# Antibody Fv variants against an S1 RNA binding family protein from Amycolatopsis thermoflava

Target sequence: MSQYQVSQAVWRDFLAQHADGGVIAATVTRVLPFGALVELPPGVPGLLSRPAWTAEAEAGERVEVRIASLDVENRRVSVVPA

Starting Fv, with VH and VL each numbered sequentially: VH: EVQLQQSGPELVKPGASVKMSCKASGYTPDLLVSHWVKQKPGQGLEWIGYIILGVDVTKYNEKFKGKATLTSDKSSSTAYMELSSLTSEDSAVYYCARGINLEYWGQGTLVTVSA VL: DIVMTQSPATLSVTPGDRVSLSCRASQSVGKDFHWYRQKSHESPRLLIKYANQLLSGIPSRFSGSGSGSDFTLSINSVEPEDVGVYYCQNSGVNPRTFGSGTKLEIK

Predicted starting complex, target first:
Amino acid sequence: MSQYQVSQAVWRDFLAQHADGGVIAATVTRVLPFGALVELPPGVPGLLSRPAWTAEAEAGERVEVRIASLDVENRRVSVVPA
Amino acid sequence: EVQLQQSGPELVKPGASVKMSCKASGYTPDLLVSHWVKQKPGQGLEWIGYIILGVDVTKYNEKFKGKATLTSDKSSSTAYMELSSLTSEDSAVYYCARGINLEYWGQGTLVTVSA
Amino acid sequence: DIVMTQSPATLSVTPGDRVSLSCRASQSVGKDFHWYRQKSHESPRLLIKYANQLLSGIPSRFSGSGSGSDFTLSINSVEPEDVGVYYCQNSGVNPRTFGSGTKLEIK
């Protein structure tokens, strides 16, 4: 699996810093009817789902989030507004 | 229903090591983050660190680096903690807790270090 | 490390009383702050996460408030089953730290 996921090193460093919670500044990458795709530094993908997220947003917008769950198989996270 | 079952009590001598376990039954995605917490008799709570099962990423409270080593076995949903170079200061109940915010707790493992 | 200072250390009450437990963080933790209760001879139990979010199954008489460095857990009508030690926790600044606890007991 060549390039659909962040590198193992990036993923592991992200988990070591953030997997027990806290506020993370994320950037909206795509707006969907039922939420938004976001990117958490340094490039970890996240999904911000309604109904937990009620604000209007645009791609490129910064949002503050917390991790709700981990998808270790796909090196991505589910997030909620901070 | 999620339940965390910890291994039984340990009576050990100073200088030895002990390895305890925490096995989850039931399923929820947030069981992958496994925390450990120390409580000396009649005292408060001290966070040791966490491990993420399957990827074995760890984070330690600096106070416990070199004292505690966290490992896991994802296939059995089991997290392990090994305590090394035991002294009387290590006598305590050790809890595992699963979830990002310690949502699920085991029953605790009593470790008694006695000469 | 963040020092979490709880007051009072012990609170003796009569059933039906309204009580408030205080916790102060030595620096801001935002809303990365949680409350646990430990009954005698039991494991701790998460009651409130992120300052004010009650966990499922926790009675509505419990509430939490605060942000930054000053936090309060309130019980609007204490019941005998509420006895135990209440711990606050910082998760906003590494490492996670607990307060020394407030013991709630019935007179």

All structures and binding outcomes described here are computational predictions, and none has been measured.

## 1. VL D32T

Swapped into the starting design, which serves as the reference until a variant surpasses it, VL D32T impairs predicted binding. The aspartate forms a salt bridge with target R66, whereas threonine offers only a neutral hydrogen bond. VL N94 gains a hydrogen bond to target D20, and VH I52 loses contact with target A19. Giving up the charge pair is a plausible cause of the decline, and the replacement is dropped.

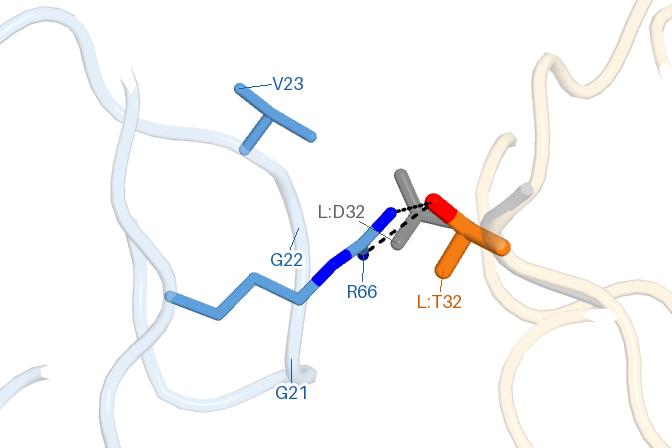
VL D32T near target G21, G22, V23 and R66, with the old side chain in gray, the new one in orange and target residues in blue. In every panel, a dashed line is a polar contact in that particular model; some don't hold up in repeat predictions, and the text doesn't count them.

## 2. VH I52P

Introducing VH I52P brings a steep decline in predicted binding. In the reference, this CDR-H2 isoleucine rests against target L15, A19 and L70, a hydrophobic patch. The variant cannot be placed reliably on the target, so its contacts are unknown. Proline lacks a backbone NH and restricts backbone geometry, which may distort the loop. The reference stands.

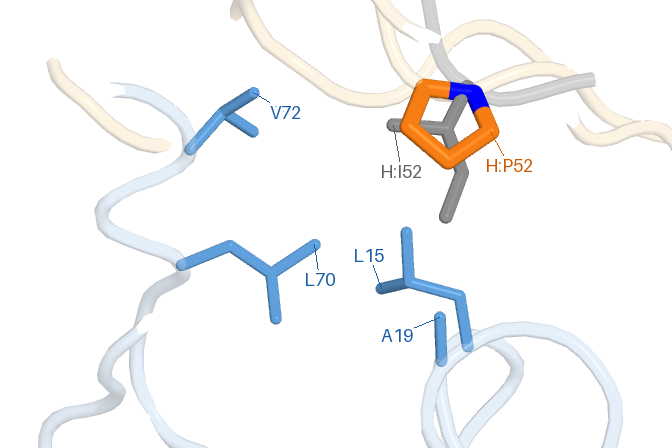
VH I52P beside target L15, A19, L70 and V72.

## 3. VH L32F + Y50I + D56L + V57T

With VH L32F + Y50I + D56L + V57T, the modelled hold on the target is far looser, and no dependable complex emerges. In the reference, VH L32 contacts target V72, while VH Y50 hydrogen-bonds to the backbone of target L15 and A16 and lies against A19 and D20. VH V57 covers target R12, L15 and A16, and VH D56 only grazes R12. The variant removes an aromatic ring and adds polarity beside the same target helix, but no single replacement can be blamed. None is kept.

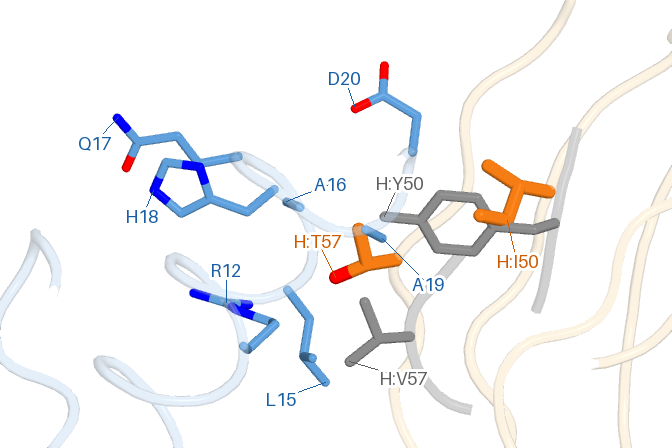
VH Y50I + V57T along target R12, L15, A16, A19 and D20.

## 4. VH V55Y + D56Q + VL D32Y + Y50W

For VH V55Y + D56Q + VL D32Y + Y50W, predicted affinity falls far below that of the reference. VH V55 originally hydrogen-bonds through its backbone to target R12, which VH D56 brushes. VL D32 and VL Y50 meet target R66 by a salt bridge and by packing, respectively. No trustworthy arrangement is found for the variant. Crowding by larger aromatic groups and loss of the charge pair are both possible explanations, and the set is discarded.

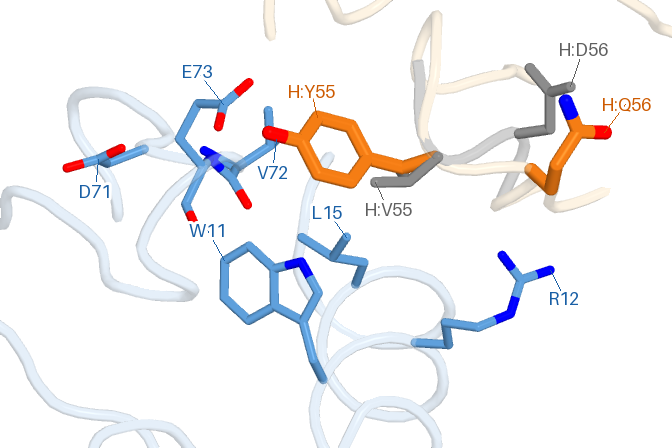
VH V55Y + D56Q laid onto the earlier design's pose, near target W11, R12, L15 and V72.

## 5. VH V57I

VH V57I greatly weakens predicted binding. Valine contacts target R12, L15 and A16, whereas isoleucine retains R12 and L15 but loses A16. Nearby, VH Y50 loses its hydrogen bond to the target L15 backbone, and both VH Y50 and VH I52 part from target A19. A new hydrogen bond from VL Y50 to the target I67 backbone does not compensate. The added carbon seems to hinder close seating of CDR-H2 against the helix, so valine stays.

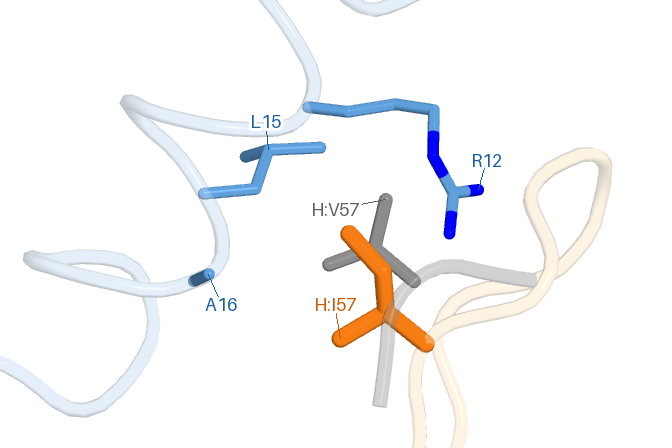
VH V57I against target R12, L15 and A16.

## 6. VH I52L + V55I + VL K31R + R96W

If VH I52L + V55I + VL K31R + R96W is introduced, the prediction is severe impairment. The variant has no credible docked position. In the reference, VH I52 occupies the hydrophobic patch, the VH V55 backbone bonds to target R12, and VL K31 skims target R66. VL R96 hydrogen-bonds to the target D20 backbone, which a bulky, much shorter-reaching tryptophan donor might not reproduce. The individual effects cannot be separated, and the reference is unchanged.

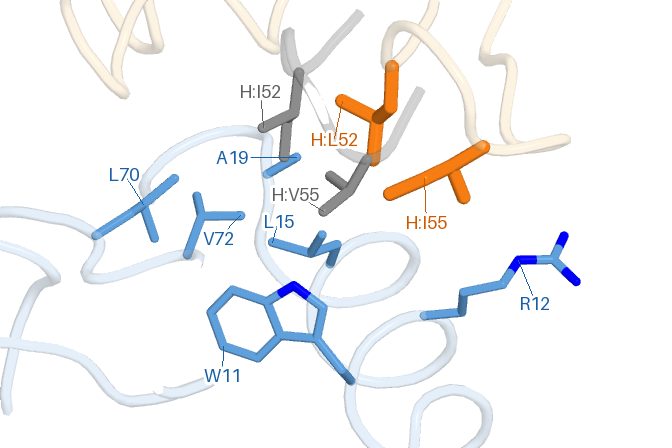
VH I52L + V55I near target R12, L15, A19, L70 and V72.

## 7. VL D32K

Placed in the reference, VL D32K sharply impairs computed binding. The salt bridge partner of target R66 becomes a positively charged side chain, and the complex is no longer modelled with confidence. Repulsion is a likely reason, consistent with the milder penalty for neutral threonine in variant 1. Aspartate is retained.

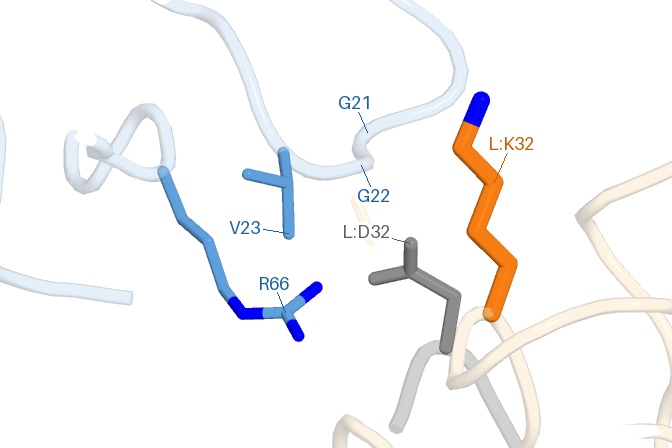
VL D32K facing target G21, G22, V23 and R66.

## 8. VH I100N + VL D32T

Introducing VH I100N + VL D32T produces essentially no shift in predicted binding, although the Fv moves on the target. In CDR-H3, isoleucine contacts target D20 and I67, whereas asparagine lies against S69 and L70 and hydrogen-bonds to the L70 backbone. VL T32 touches target R66 without the salt bridge.

VH Y27 and P29 now reach target E73, and VH I52 reaches V72. VH Y50 loses its contacts with target A19 and D20 and its bond to the L15 backbone. Since VL D32T alone is unfavorable, the asparagine appears to offset it in this altered pose. The pair is not adopted.

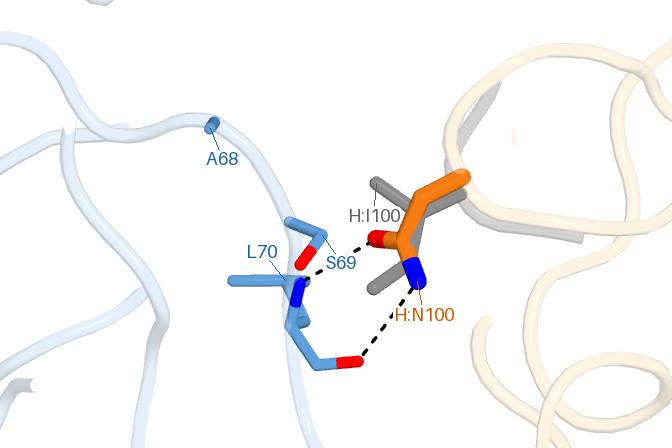
VH I100N near target A68, S69 and L70, with the old binder laid onto the new pose.

## 9. VH I52V

With VH I52V, the predicted hold on the target is tighter. Isoleucine touches target L15, A19 and L70, while valine touches only L15, and VH V55 gains contact with target V72. The shorter side chain stays hydrophobic and beta-branched without proline's backbone constraint, and it may let the loop settle more comfortably despite reaching less of the target itself. This variant becomes the reference.

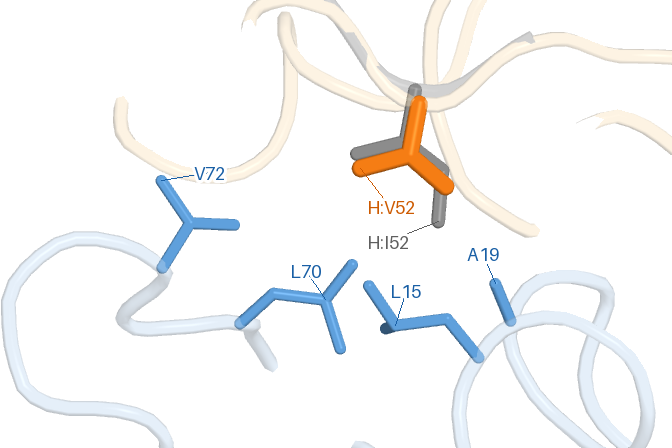
VH I52V beside target L15, A19, L70 and V72.

## 10. VH Y50K

For VH Y50K, expected affinity is greatly decreased relative to the reference. Tyrosine bonds to the backbone of target L15 and A16 and lies over A19 and D20. Lysine could in principle pair with target D20, but no reliable binding mode is obtained. A flexible, charged chain is probably a poor substitute for the ring's broad surface. The replacement is rejected.

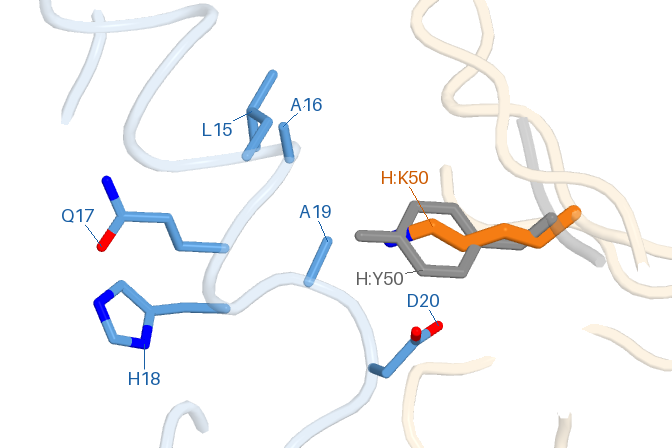
VH Y50K along target L15, A16, A19 and D20.

## 11. VH D30N + Y50F

VH D30N + Y50F improves predicted binding. In CDR-H1, the aspartate has no persistent target contact, whereas asparagine hydrogen-bonds to the backbone of target A68 and L70 and rests against S69. Its amide can both donate and accept hydrogen bonds, which suits an exposed strand edge.

At VH position 50, phenylalanine keeps the contacts with target A19 and D20 but gives up the hydroxyl's backbone bonds, suggesting that the ring matters more than the hydroxyl. VH V55 loses contact with target L15 and V72. Neither replacement is tested alone, and both enter the reference.

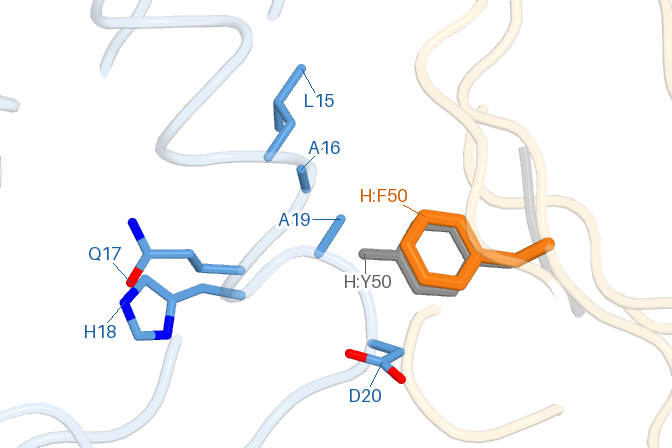
VH Y50F along target L15, A16, A19 and D20.

## 12. VH P29F

If VH P29F is introduced, predicted binding is about unchanged. Proline touches target S69, while phenylalanine finds no lasting partner. VH N30 loses its bond to the target A68 backbone, and VH V55 regains contact with target L15 and V72. These changes may roughly cancel, and proline is kept.

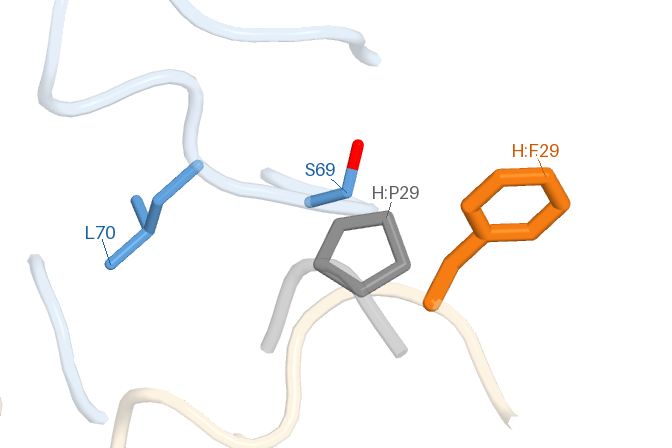
VH P29F near target S69 and L70.

## 13. VH P29L + VL K31Y

Swapped into the reference, VH P29L + VL K31Y does not appreciably alter modelled binding. Leucine contacts target S69 as proline does, and tyrosine, like lysine, only brushes target R66. Both positions appear peripheral and fairly tolerant. Neither replacement is carried forward.

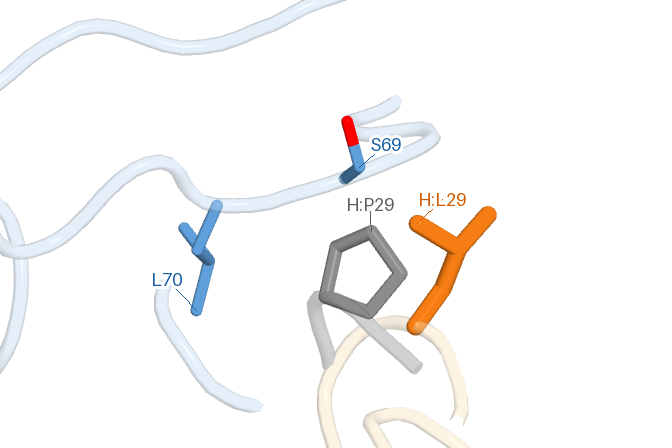
VH P29L near target S69 and L70.

## 14. VH L32N + VL Y50I + L55M + N94H

Introducing VH L32N + VL Y50I + L55M + N94H yields an improvement in predicted binding. VH L32 lies against target V72, whereas asparagine makes only marginal contact with L70 and V72. In CDR-L2, isoleucine takes over the tyrosine's contact with target R66, so an aromatic ring seems unnecessary there. VL positions 55 and 94 have no sustained target contact before or after, and VH K59 loses its salt bridge with target D20. The contacts do not explain the gain. All four replacements join the reference, with none credited individually.

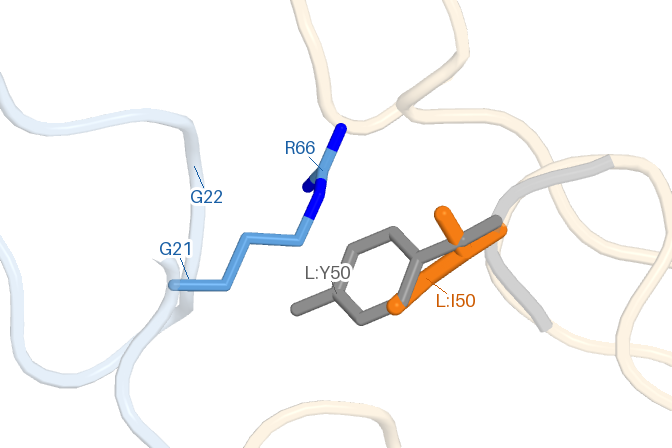
VL Y50I beside target G21, G22 and R66.

## 15. VH F50K + D56Q

With VH F50K + D56Q, the computed hold on the target is looser. Phenylalanine covers target A19 and D20. Lysine loses A19, but stays against D20, forms a salt bridge with it and hydrogen-bonds to the target L15 backbone. VH Q56 remains at the fringe of target R12, like the aspartate. Together with variant 10, this suggests that polar bonds do not make up for the ring, although the glutamine may contribute. The pair is dropped.

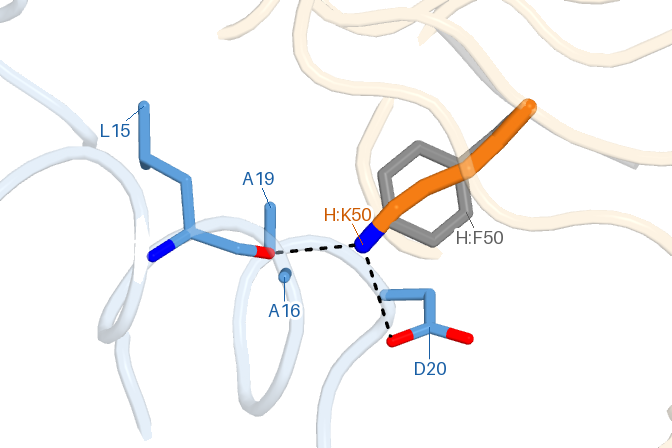
VH F50K near target L15, A16, A19 and D20.

## 16. VH N30H + F50Y + V52I + VL I50Y

For VH N30H + F50Y + V52I + VL I50Y, predicted affinity drops far below that of the reference. Histidine keeps none of the asparagine's contacts with target A68, S69 and L70. The other replacements restore starting residues: VH Y50 adds a bond to the target L15 backbone, VH I52 again reaches A19 and L70, and VL Y50 still contacts R66. The salt bridge between VH K59 and target D20 also returns.

Losing the strand hydrogen bonds may matter, but so may undoing VH I52V, which is favorable alone in variant 9. The reference holds.

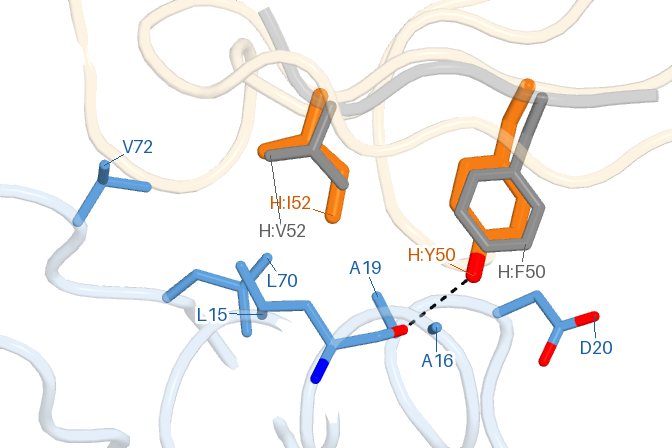
VH F50Y + V52I near target L15, A16, A19, D20, L70 and V72.

## 17. VH V57A + I100N

VH V57A + I100N weakens predicted binding. Alanine still contacts target R12, L15 and A16, though with less surface. Asparagine stays against target D20 but exchanges packing with I67 for a hydrogen bond to its backbone. VH N32, H35 and F50 gain contacts with target V72, D20 and A16, respectively. However, VH N30 loses target S69 and its L70 backbone bond, and VH V55 loses its bond to target R12. These losses may outweigh the gains, and neither replacement is kept.

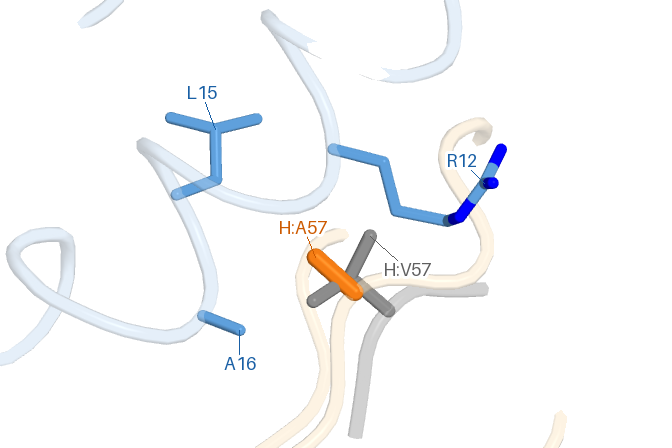
VH V57A against target R12, L15 and A16.

## Final design and what the predictions favor

Variant 14 is the best design overall. It carries VH D30N + L32N + Y50F + I52V and VL Y50I + L55M + N94H, has a confidently modelled interface, and is predicted to bind far better than the starting Fv.

Final sequence: VH: EVQLQQSGPELVKPGASVKMSCKASGYTPNLNVSHWVKQKPGQGLEWIGFIVLGVDVTKYNEKFKGKATLTSDKSSSTAYMELSSLTSEDSAVYYCARGINLEYWGQGTLVTVSA VL: DIVMTQSPATLSVTPGDRVSLSCRASQSVGKDFHWYRQKSHESPRLLIKIANQLMSGIPSRFSGSGSGSDFTLSINSVEPEDVGVYYCQNSGVHPRTFGSGTKLEIK

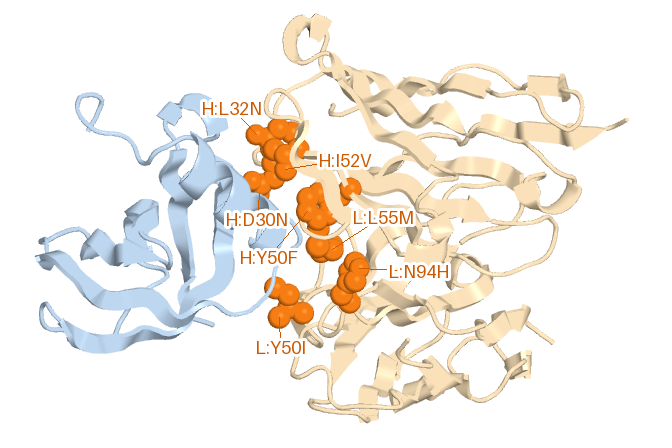
The final complex, with the target in pale blue, the binder in pale orange and side chains that differ from the start as orange spheres.

Along the target helix bearing R12, L15 and A16 and the loop that follows, the predictions favor compact hydrophobic side chains beside an aromatic ring. VH V52 meets target L15, VH V57 covers R12, L15 and A16, and VH F50 lies over A19 and D20. VH I100 adds nonpolar contact with target D20 and I67.

Around this core, the favored design pairs polar groups with the target's backbone and charges. The VH N30 amide bonds to the backbone of target A68 and L70, VL R96 to that of D20, and the VH V55 backbone to target R12. An acidic VL D32 pairs with target R66, with VL I50 alongside, and framework residue VH K74 forms a salt bridge with target E73. Evidence for VH N30, VH F50 and VL I50 comes from combined replacements, and VH K74 is never varied.

The predictions disfavor proline at VH 52, isoleucine at VH 57, lysine at VH 50, and removing or especially reversing the negative charge at VL 32. The larger side chains tried at VH 29 and VL 31 offer no modelled benefit. Close fit appears to matter more on this target than added bulk or extra contacts.